The target is a putative nickel-responsive regulator from Sulfolobaceae.

Target sequence: MSAEKISISLPKELYRELEDFIIRKGIPDRSKIFQIALRNYLDENRDGNEIIYGIINLVYDHEEASEALTEIQHEYNDSIISTLHLHVSEKICIEAIAVKGEKRKLVELNNKLGQIRGILKARLLISFPYEKT

Starting antibody Fv, numbered sequentially along its heavy (H:) and light (L:) chains: VH: QVQLVQSGAEVKKPGASVKVSCKASGYTFTSYNINWMRQAPGQGLEWMGWINPRDGVPKYADKFQGRVTFTLDTSISTAYMELSRLRSDDTAVYYCARDGKGMYAFAYWGQGTLVTVSS VL: DVVMTQSPLSLPVTLGQPASISCRSSQSLQLLRSKARLHWYLQKPGQSPQLLIYKASNRLSGVPDRFSGSGSGTDFTLKISRVEAEDVGVYYCMQSLYQPETFGQGTKLEIK

The predicted pose of the binder on its target:
Amino acid sequence: MSAEKISISLPKELYRELEDFIIRKGIPDRSKIFQIALRNYLDENRDGNEIIYGIINLVYDHEEASEALTEIQHEYNDSIISTLHLHVSEKICIEAIAVKGEKRKLVELNNKLGQIRGILKARLLISFPYEKT
Amino acid sequence: QVQLVQSGAEVKKPGASVKVSCKASGYTFTSYNINWMRQAPGQGLEWMGWINPRDGVPKYADKFQGRVTFTLDTSISTAYMELSRLRSDDTAVYYCARDGKGMYAFAYWGQGTLVTVSS
Amino acid sequence: DVVMTQSPLSLPVTLGQPASISCRSSQSLQLLRSKARLHWYLQKPGQSPQLLIYKASNRLSGVPDRFSGSGSGTDFTLKISRVEAEDVGVYYCMQSLYQPETFGQGTKLEIK
């Protein structure tokens, strides 16, 4: 089993948050935290344009955002499989949009949705790519 | 008629905090978001964020995240904006505003609150 | 952020003459079915901004019909058919499709 050792610098406040987290959760191996975080970062930032399946999770103010969200989803209709919509409160909604398509196109869609007035959160969860046929 | 009336001008030192009030009248306070903008002297307008008075849920512009807090007192139909760790470049007139129904545009503005940050 | 670019930045106009202000956005503000979310404000000296035109071409109630807005996509225009003394101030375009909502730099209209 081979491993590479590195040294990193952290801002004091981030370091304190890490130490508090380790203590509260009883985590014995801080290297594992960094490995998990780095793996996630690298996976989300891979170059390429493979076909992927994913979920776009939205949290938004319904009155502010829903008209524009509908209009933009129509522009990407070929990439949208289905949607799930929930009312959290009188004005706040959660929406999960199941998507399939080229990674660049789906990242573009998520970024565009996330910029809409009234959006509180937009996140693309890439469910993993299946082999091209 | 819809009115937004803001608190008076403030002079602050760098590192301090300021809290600006915006009292709403002439409509159901919980029906519309309150938006906050600022305008540095001789400069254009900059959006700071909004708060939903029904749920108390705020959205902050990234530039102000961590320094600005929006709060409410619905019993007196008043919104508050607090900006902390003030710098000289925070000197500006601060505005609250409300959308016009179905317009997606700020149809009603407060009179503005000048905040001056100087040593 | 969506960049809004106005031209001209300074607009001296003779009373009674037409005026035209251009606004260009770095991204399309157009929706398939709905009007573009581009708006025009006037800030008179010493006052808060006031809404003139919303959704590219709709005049707010009480705004004189000498003001008109037009455009789509990324290119928008505000026109004043006959400038009056009360029209003096700084005109701003603003987009509200994307957060942060963003304003143009302003066009200062003056009577020469």
């Amino acid at each position: 089993m081979s491993a590479e050792k590195i040294s990193i610098s952290l801002p004091k406040e981030l370091y304190r948050e890490l130490e508090d987290f380790i203590i509260r959760k009883g985590i014995p191996d801080r290297s594992k935290i960094f490995q998990i975080a780095l793996r996630n970062y690298l996976d989300e930032n891979r170059d390429g344009n493979e076909i992927i399946y994913g979920i776009i999770n939205l949290v938004y103010d319904h009155e502010e955002a829903s008209e524009a969200l509908t209009e933009i989803q129509h522009e990407y209709n070929d990439s949208i499989i289905s949607t799930l919509h929930l009312h959290v409160s009188e004005k706040i909604c959660i929406e999960a949009i199941a998507v399939k398509g080229e990674k660049r196109k789906l990242v573009e869609l998520n970024n565009k949705l996330g910029q809409i007035r009234g959006i509180l959160k937009a996140r693309l969860l890439i469910s993993f790519p299946y082999e091209k046929t | 008629q819809v009115q937004l009336v803001q608190s008076g001008a403030e002079v602050k030192k760098p590192g301090a905090s300021v809290k600006v009030s915006c009292k709403a009248s002439g409509y159901t306070f919980t029906s519309y978001n309150i938006n906050w903008m600022r305008q540095a002297p001789g400069q254009g307008l900059e959006w700071m964020g909004w708060i939903n008075p029904r749920d108390g849920v705020p959205k902050y512009a990234d530039k102000f995240q961590g320094r600005v807090t929006f709060t409410l007192d619905t019993s007196i139909s008043t919104a508050y904006m607090e900006l902390s760790r003030l710098r000289s470049d925070d000197t500006a007139v601060y505005y609250c505003a409300r959308d016009g129904k179905g317009m997606y545009a700020f149809a009603y503005w407060g009179q503005g609150t000048l905040v001056t940050v100087s040593s | 952020d969506v960049v809004m670019t106005q031209s001209p930045l300074s607009l001296p106009v003779t009373l009674g003459q037409p005026a035209s202000i251009s606004c260009r956005s770095s991204q399309s503000l157009q929706l398939l079915r709905s009007k573009a979310r581009l708006h025009w404000y006037l800030q008179k000296p010493g006052q808060s901004p006031q809404l003139l035109i919303y959704k590219a071409s709709n005049r707010l109630s009480g705004v004189p019909d000498r003001f008109s807005g037009s455009g789509s996509g990324t290119d928008f225009t505000l026109k004043i058919s006959r400038v009056e003394a009360e029209d003096v101030g700084v005109y701003y375009c603003m987009q509200s499709l994307y957060q942060p909502e963003t304003f143009g730099q302003g066009t200062k209209l003056e009577i020469k």

All structures and binding effects here come from computation rather than measurement.

The L:E101D variant is predicted to outperform the starting design in binding, and becomes the running best. The shorter acid keeps both the packing and the salt bridge with target R117, while H:Y104 loses a hydrogen bond to target E67. These contacts do not explain the gain.

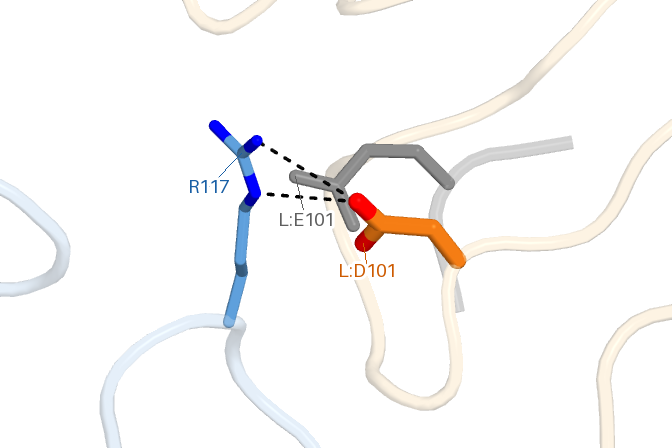
L:E101D beside target R117, with the old side chain gray, the new one orange and target residues blue. Dashes in these pictures mark polar contacts in a single prediction; the description keeps to bonds found in a majority of the models.

L:Q27N/L:S96E/L:Y98N marks a large predicted regression from the running best. Beforehand, L:Q27 grazes target Q115, L:S96 rests against target R117, and L:Y98 covers target Q115 and I116. The variant cannot be placed reliably, so its contacts are unknown, and no single mutation can be blamed.

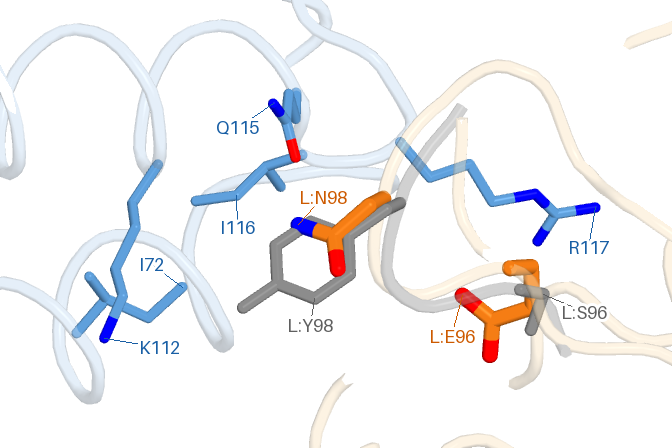
L:Y98N and L:S96E, laid onto the earlier pose, near target Q115, I116 and R117.

Modelled binding with H:S31D/H:N52I/L:L32F improves, and all three are carried forward. Where asparagine touched target K91, H:I52 lies against target D61, K91 and I92. L:F32 keeps a backbone hydrogen bond to target E71 and adds packing with E71 and H74, while H:D31 remains peripheral. Broader packing plausibly helps, though the contributions cannot be separated.

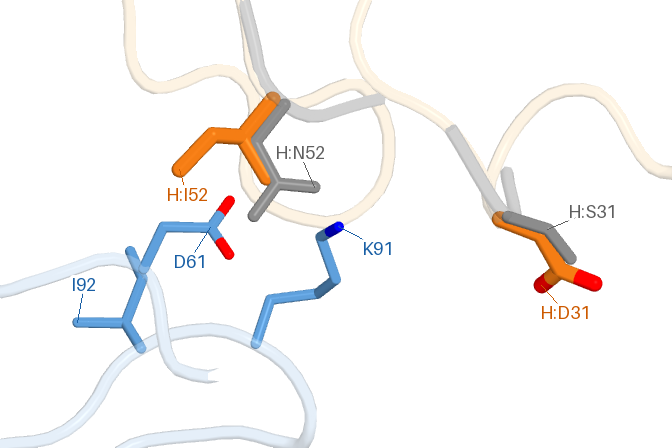
H:N52I and H:S31D with target D61, K91 and I92.

The computed outcome of L:R37T is a loss of binding. Arginine forms a salt bridge with target E67, whereas the short, neutral threonine makes no lasting contact. H:Y104 regains its hydrogen bond to that glutamate, apparently too little compensation.

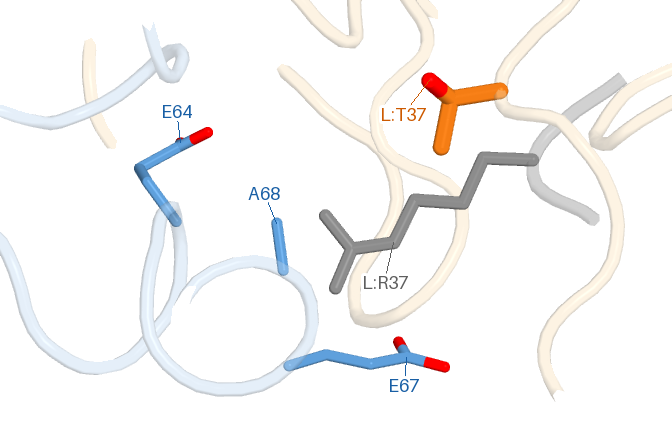
L:R37T near target E64, E67 and A68.

For H:R54Y/H:Y104G/L:D101L, the expected strength of binding shrinks. H:Y54 lies along target S89, E90 and K91, and L:L101 still touches target R117, but the salt bridges to E90 and R117 are gone. H:G104 trades packing against target E64 for a backbone hydrogen bond to R117. The lost charge pairs may contribute to the decline.

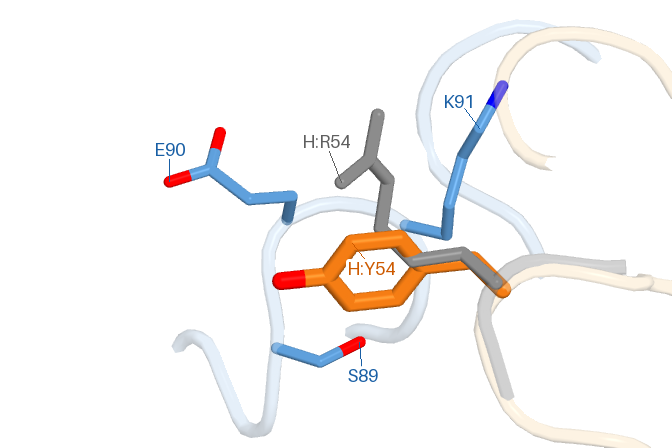
H:R54Y beside target S89, E90 and K91.

The H:D99N variant's predicted binding parallels the running best, which stays unchanged. Aspartate pairs with target R117 but sits near the like charge of target E64. Asparagine gives up the salt bridge and hydrogen-bonds to E64, so lost attraction and relieved repulsion may cancel.

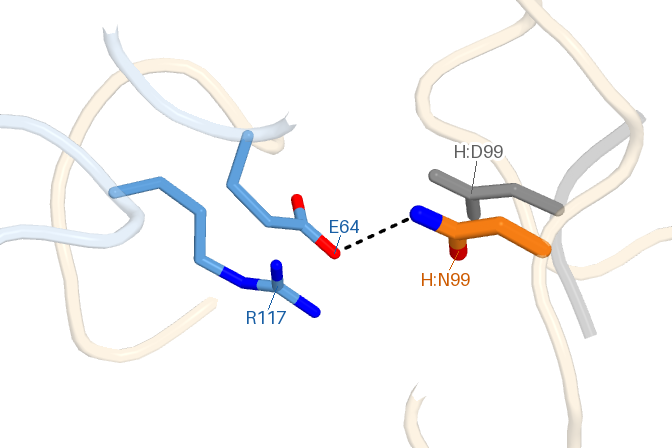
H:D99N with target E64 and R117.

H:I52N/H:R54Y/L:R37Y registers as a steep computed regression. H:N52 hydrogen-bonds to target D61 but packs only against K91. The tyrosines remain in contact with target E90 and E67, respectively, without the arginines' salt bridges. Neutral contacts seem poor substitutes here, although the mutations are not isolated.

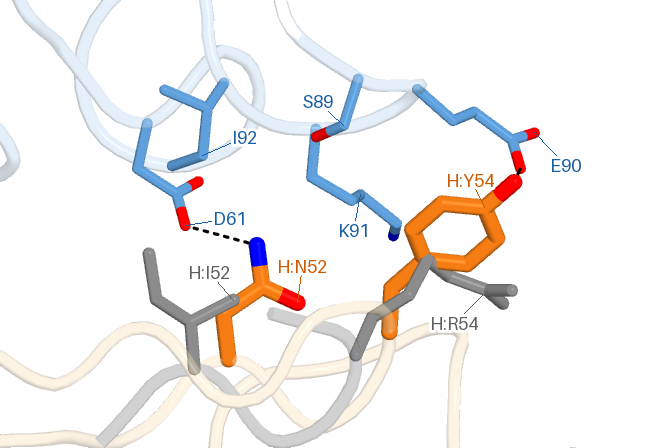
H:I52N and H:R54Y with target D61, E90, K91 and I92.

Binding with H:R54K is predicted to hold, and the running best retains arginine. Lysine loses packing against target E90 but preserves that salt bridge and the contact with target K91, suggesting that either cation serves.

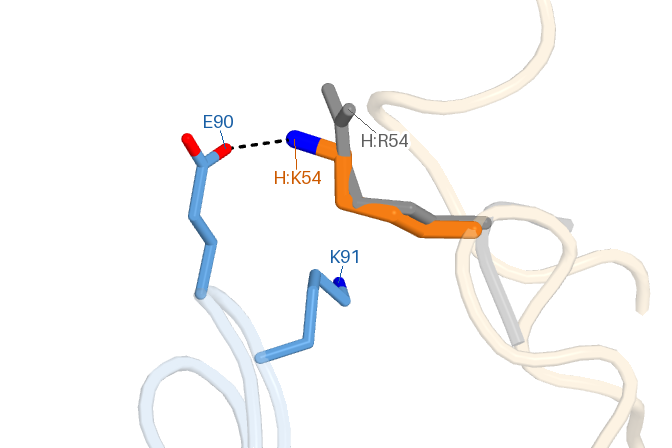
H:R54K beside target E90 and K91.

The modelled outcome of L:D101F is a loss of binding. Phenylalanine lies against target R117 but cannot form aspartate's salt bridge. H:Y104 gains contacts with target E67 and R117 while leaving E64. As leucine also hinted, packing at L:101 seems unable to replace a negative charge.

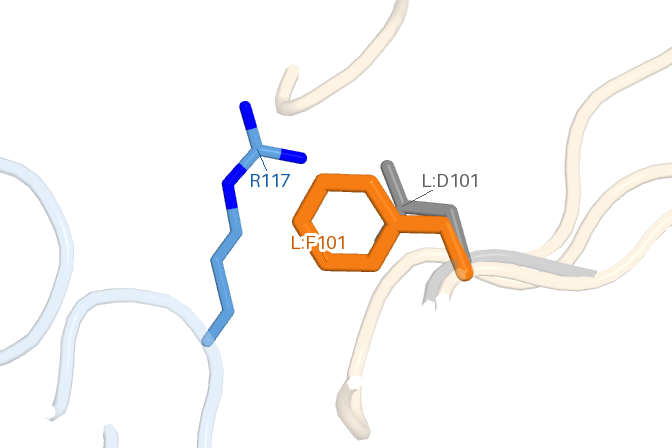
L:D101F beside target R117, with the old binder laid onto the new pose.

For H:Y104H, the predicted strength of binding persists, and tyrosine stays in the running best. Both rings rest against target E64, so the smaller one appears sufficient.

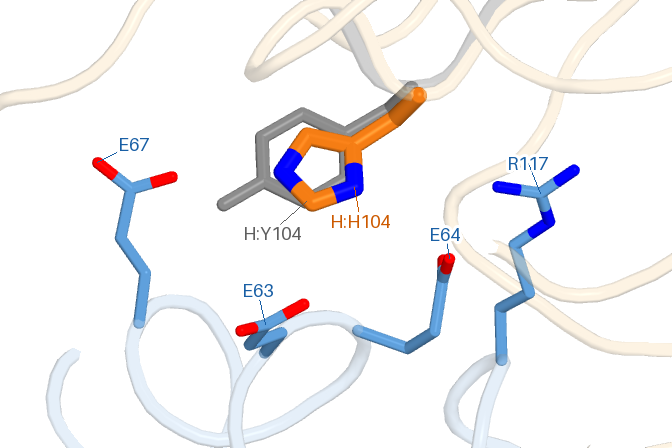
H:Y104H among target E63, E64, E67 and R117.

The H:P53T/H:F106Y/L:F32P variant's computed binding surpasses the running best, which it replaces. H:53 stays clear of the target, and H:106 still only brushes target R117. Proline, which lacks an amide hydrogen, loses the backbone hydrogen bond to target E71 and packs against E71 and E75 instead of E71 and H74. Elsewhere, H:W50, H:Y104 and L:L31 gain contacts with target D61, E67 and A68, respectively. The benefit may therefore be indirect, and no one mutation can claim it.

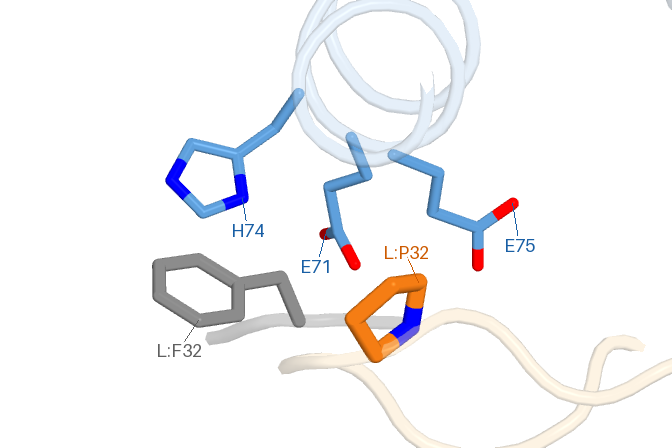
L:F32P beside target E71, H74 and E75.

H:K59Q/L:L31G/L:Y98S is a severe regression in predicted binding. H:Q59 turns glancing contacts into a hydrogen bond to the target I119 backbone and packing against L120. However, glycine surrenders most of leucine's contact with target A68 and E71, and serine only skims target Q115, which tyrosine covered. Removing these two large side chains probably outweighs the additions.

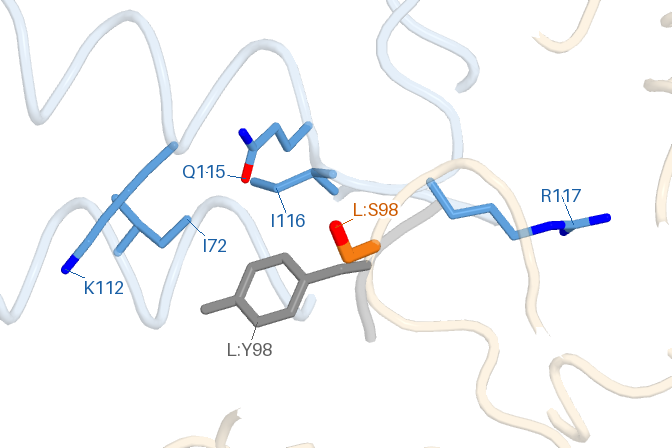
L:Y98S near target K112, Q115, I116 and R117.

Expected binding with H:D99E/H:Y104E/L:L31Y worsens. H:E99 keeps the attraction to target R117 and the repulsion from E64. H:E104 replaces ring packing and a hydrogen bond with a negative charge beside target E67. L:Y31 additionally reaches target I72, but neighboring L:P32 loses its packing. Repulsion, crowding or both could be responsible.

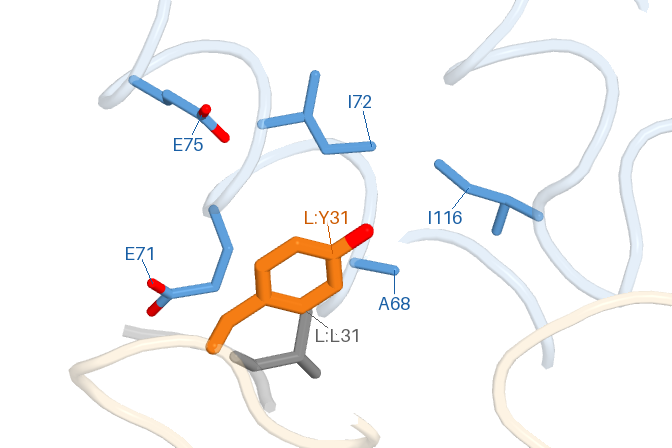
L:L31Y with target A68, E71, I72 and E75.

The predicted outcome of H:R54Y/H:G56A/L:D101E is no real change in binding, and none is adopted. H:Y54 exchanges the salt bridge with target E90 for packing that extends to S89, and H:56 remains out of contact. L:E101 keeps the salt bridge with target R117. Unless the mutations offset one another, the charge at H:54 looks dispensable and the acid's length at L:101 secondary.

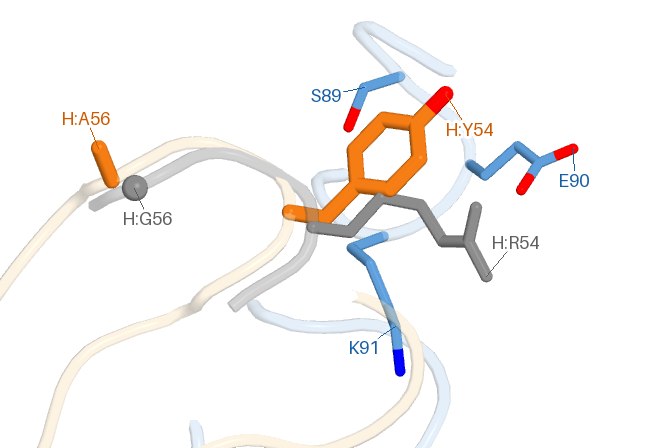
H:R54Y and H:G56A near target S89, E90 and K91.

The best design overall carries H:S31D/H:N52I/H:P53T/H:F106Y/L:L32P/L:E101D. It is predicted to bind far better than the start, with moderate confidence in the modelled interface.

Final sequence: VH: QVQLVQSGAEVKKPGASVKVSCKASGYTFTDYNINWMRQAPGQGLEWMGWIITRDGVPKYADKFQGRVTFTLDTSISTAYMELSRLRSDDTAVYYCARDGKGMYAYAYWGQGTLVTVSS VL: DVVMTQSPLSLPVTLGQPASISCRSSQSLQLPRSKARLHWYLQKPGQSPQLLIYKASNRLSGVPDRFSGSGSGTDFTLKISRVEAEDVGVYYCMQSLYQPDTFGQGTKLEIK

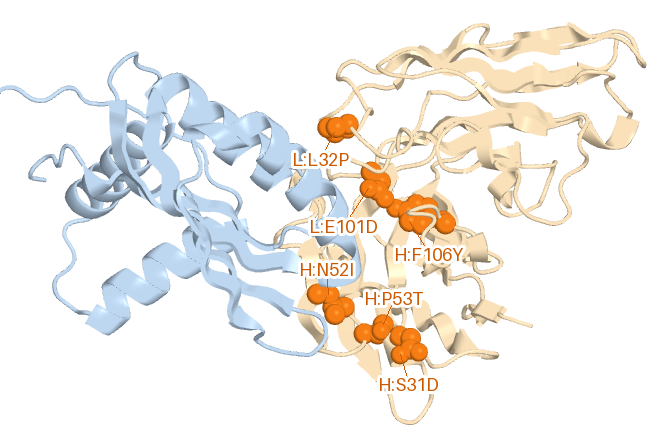
The final complex, with the target pale blue, the binder pale orange and side chains that differ from the start as orange spheres.

The predictions favor two charge pairs: an acid at L:101 facing target R117, and arginine at L:37 facing target E67. On the evidence of combined mutations, they also favor compact nonpolar packing, with H:I52 against target D61, K91 and I92, and L:L31 and L:P32 along the target helix bearing A68, E71 and E75. The ring of L:Y98 appears worth keeping over target Q115, flanked by L:L97 and L:Q99, whose hydrogen bonds to the target backbone go untested by mutation.

There is more latitude at H:54, which accepts lysine and, in one combination, tyrosine, at H:99, which accepts asparagine, and at H:104, which accepts histidine. The predictions discourage hydrophobic replacements at L:101 and neutral ones at L:37 and, less certainly, small side chains at L:31 and L:98 or another acid beside target E64 and E67.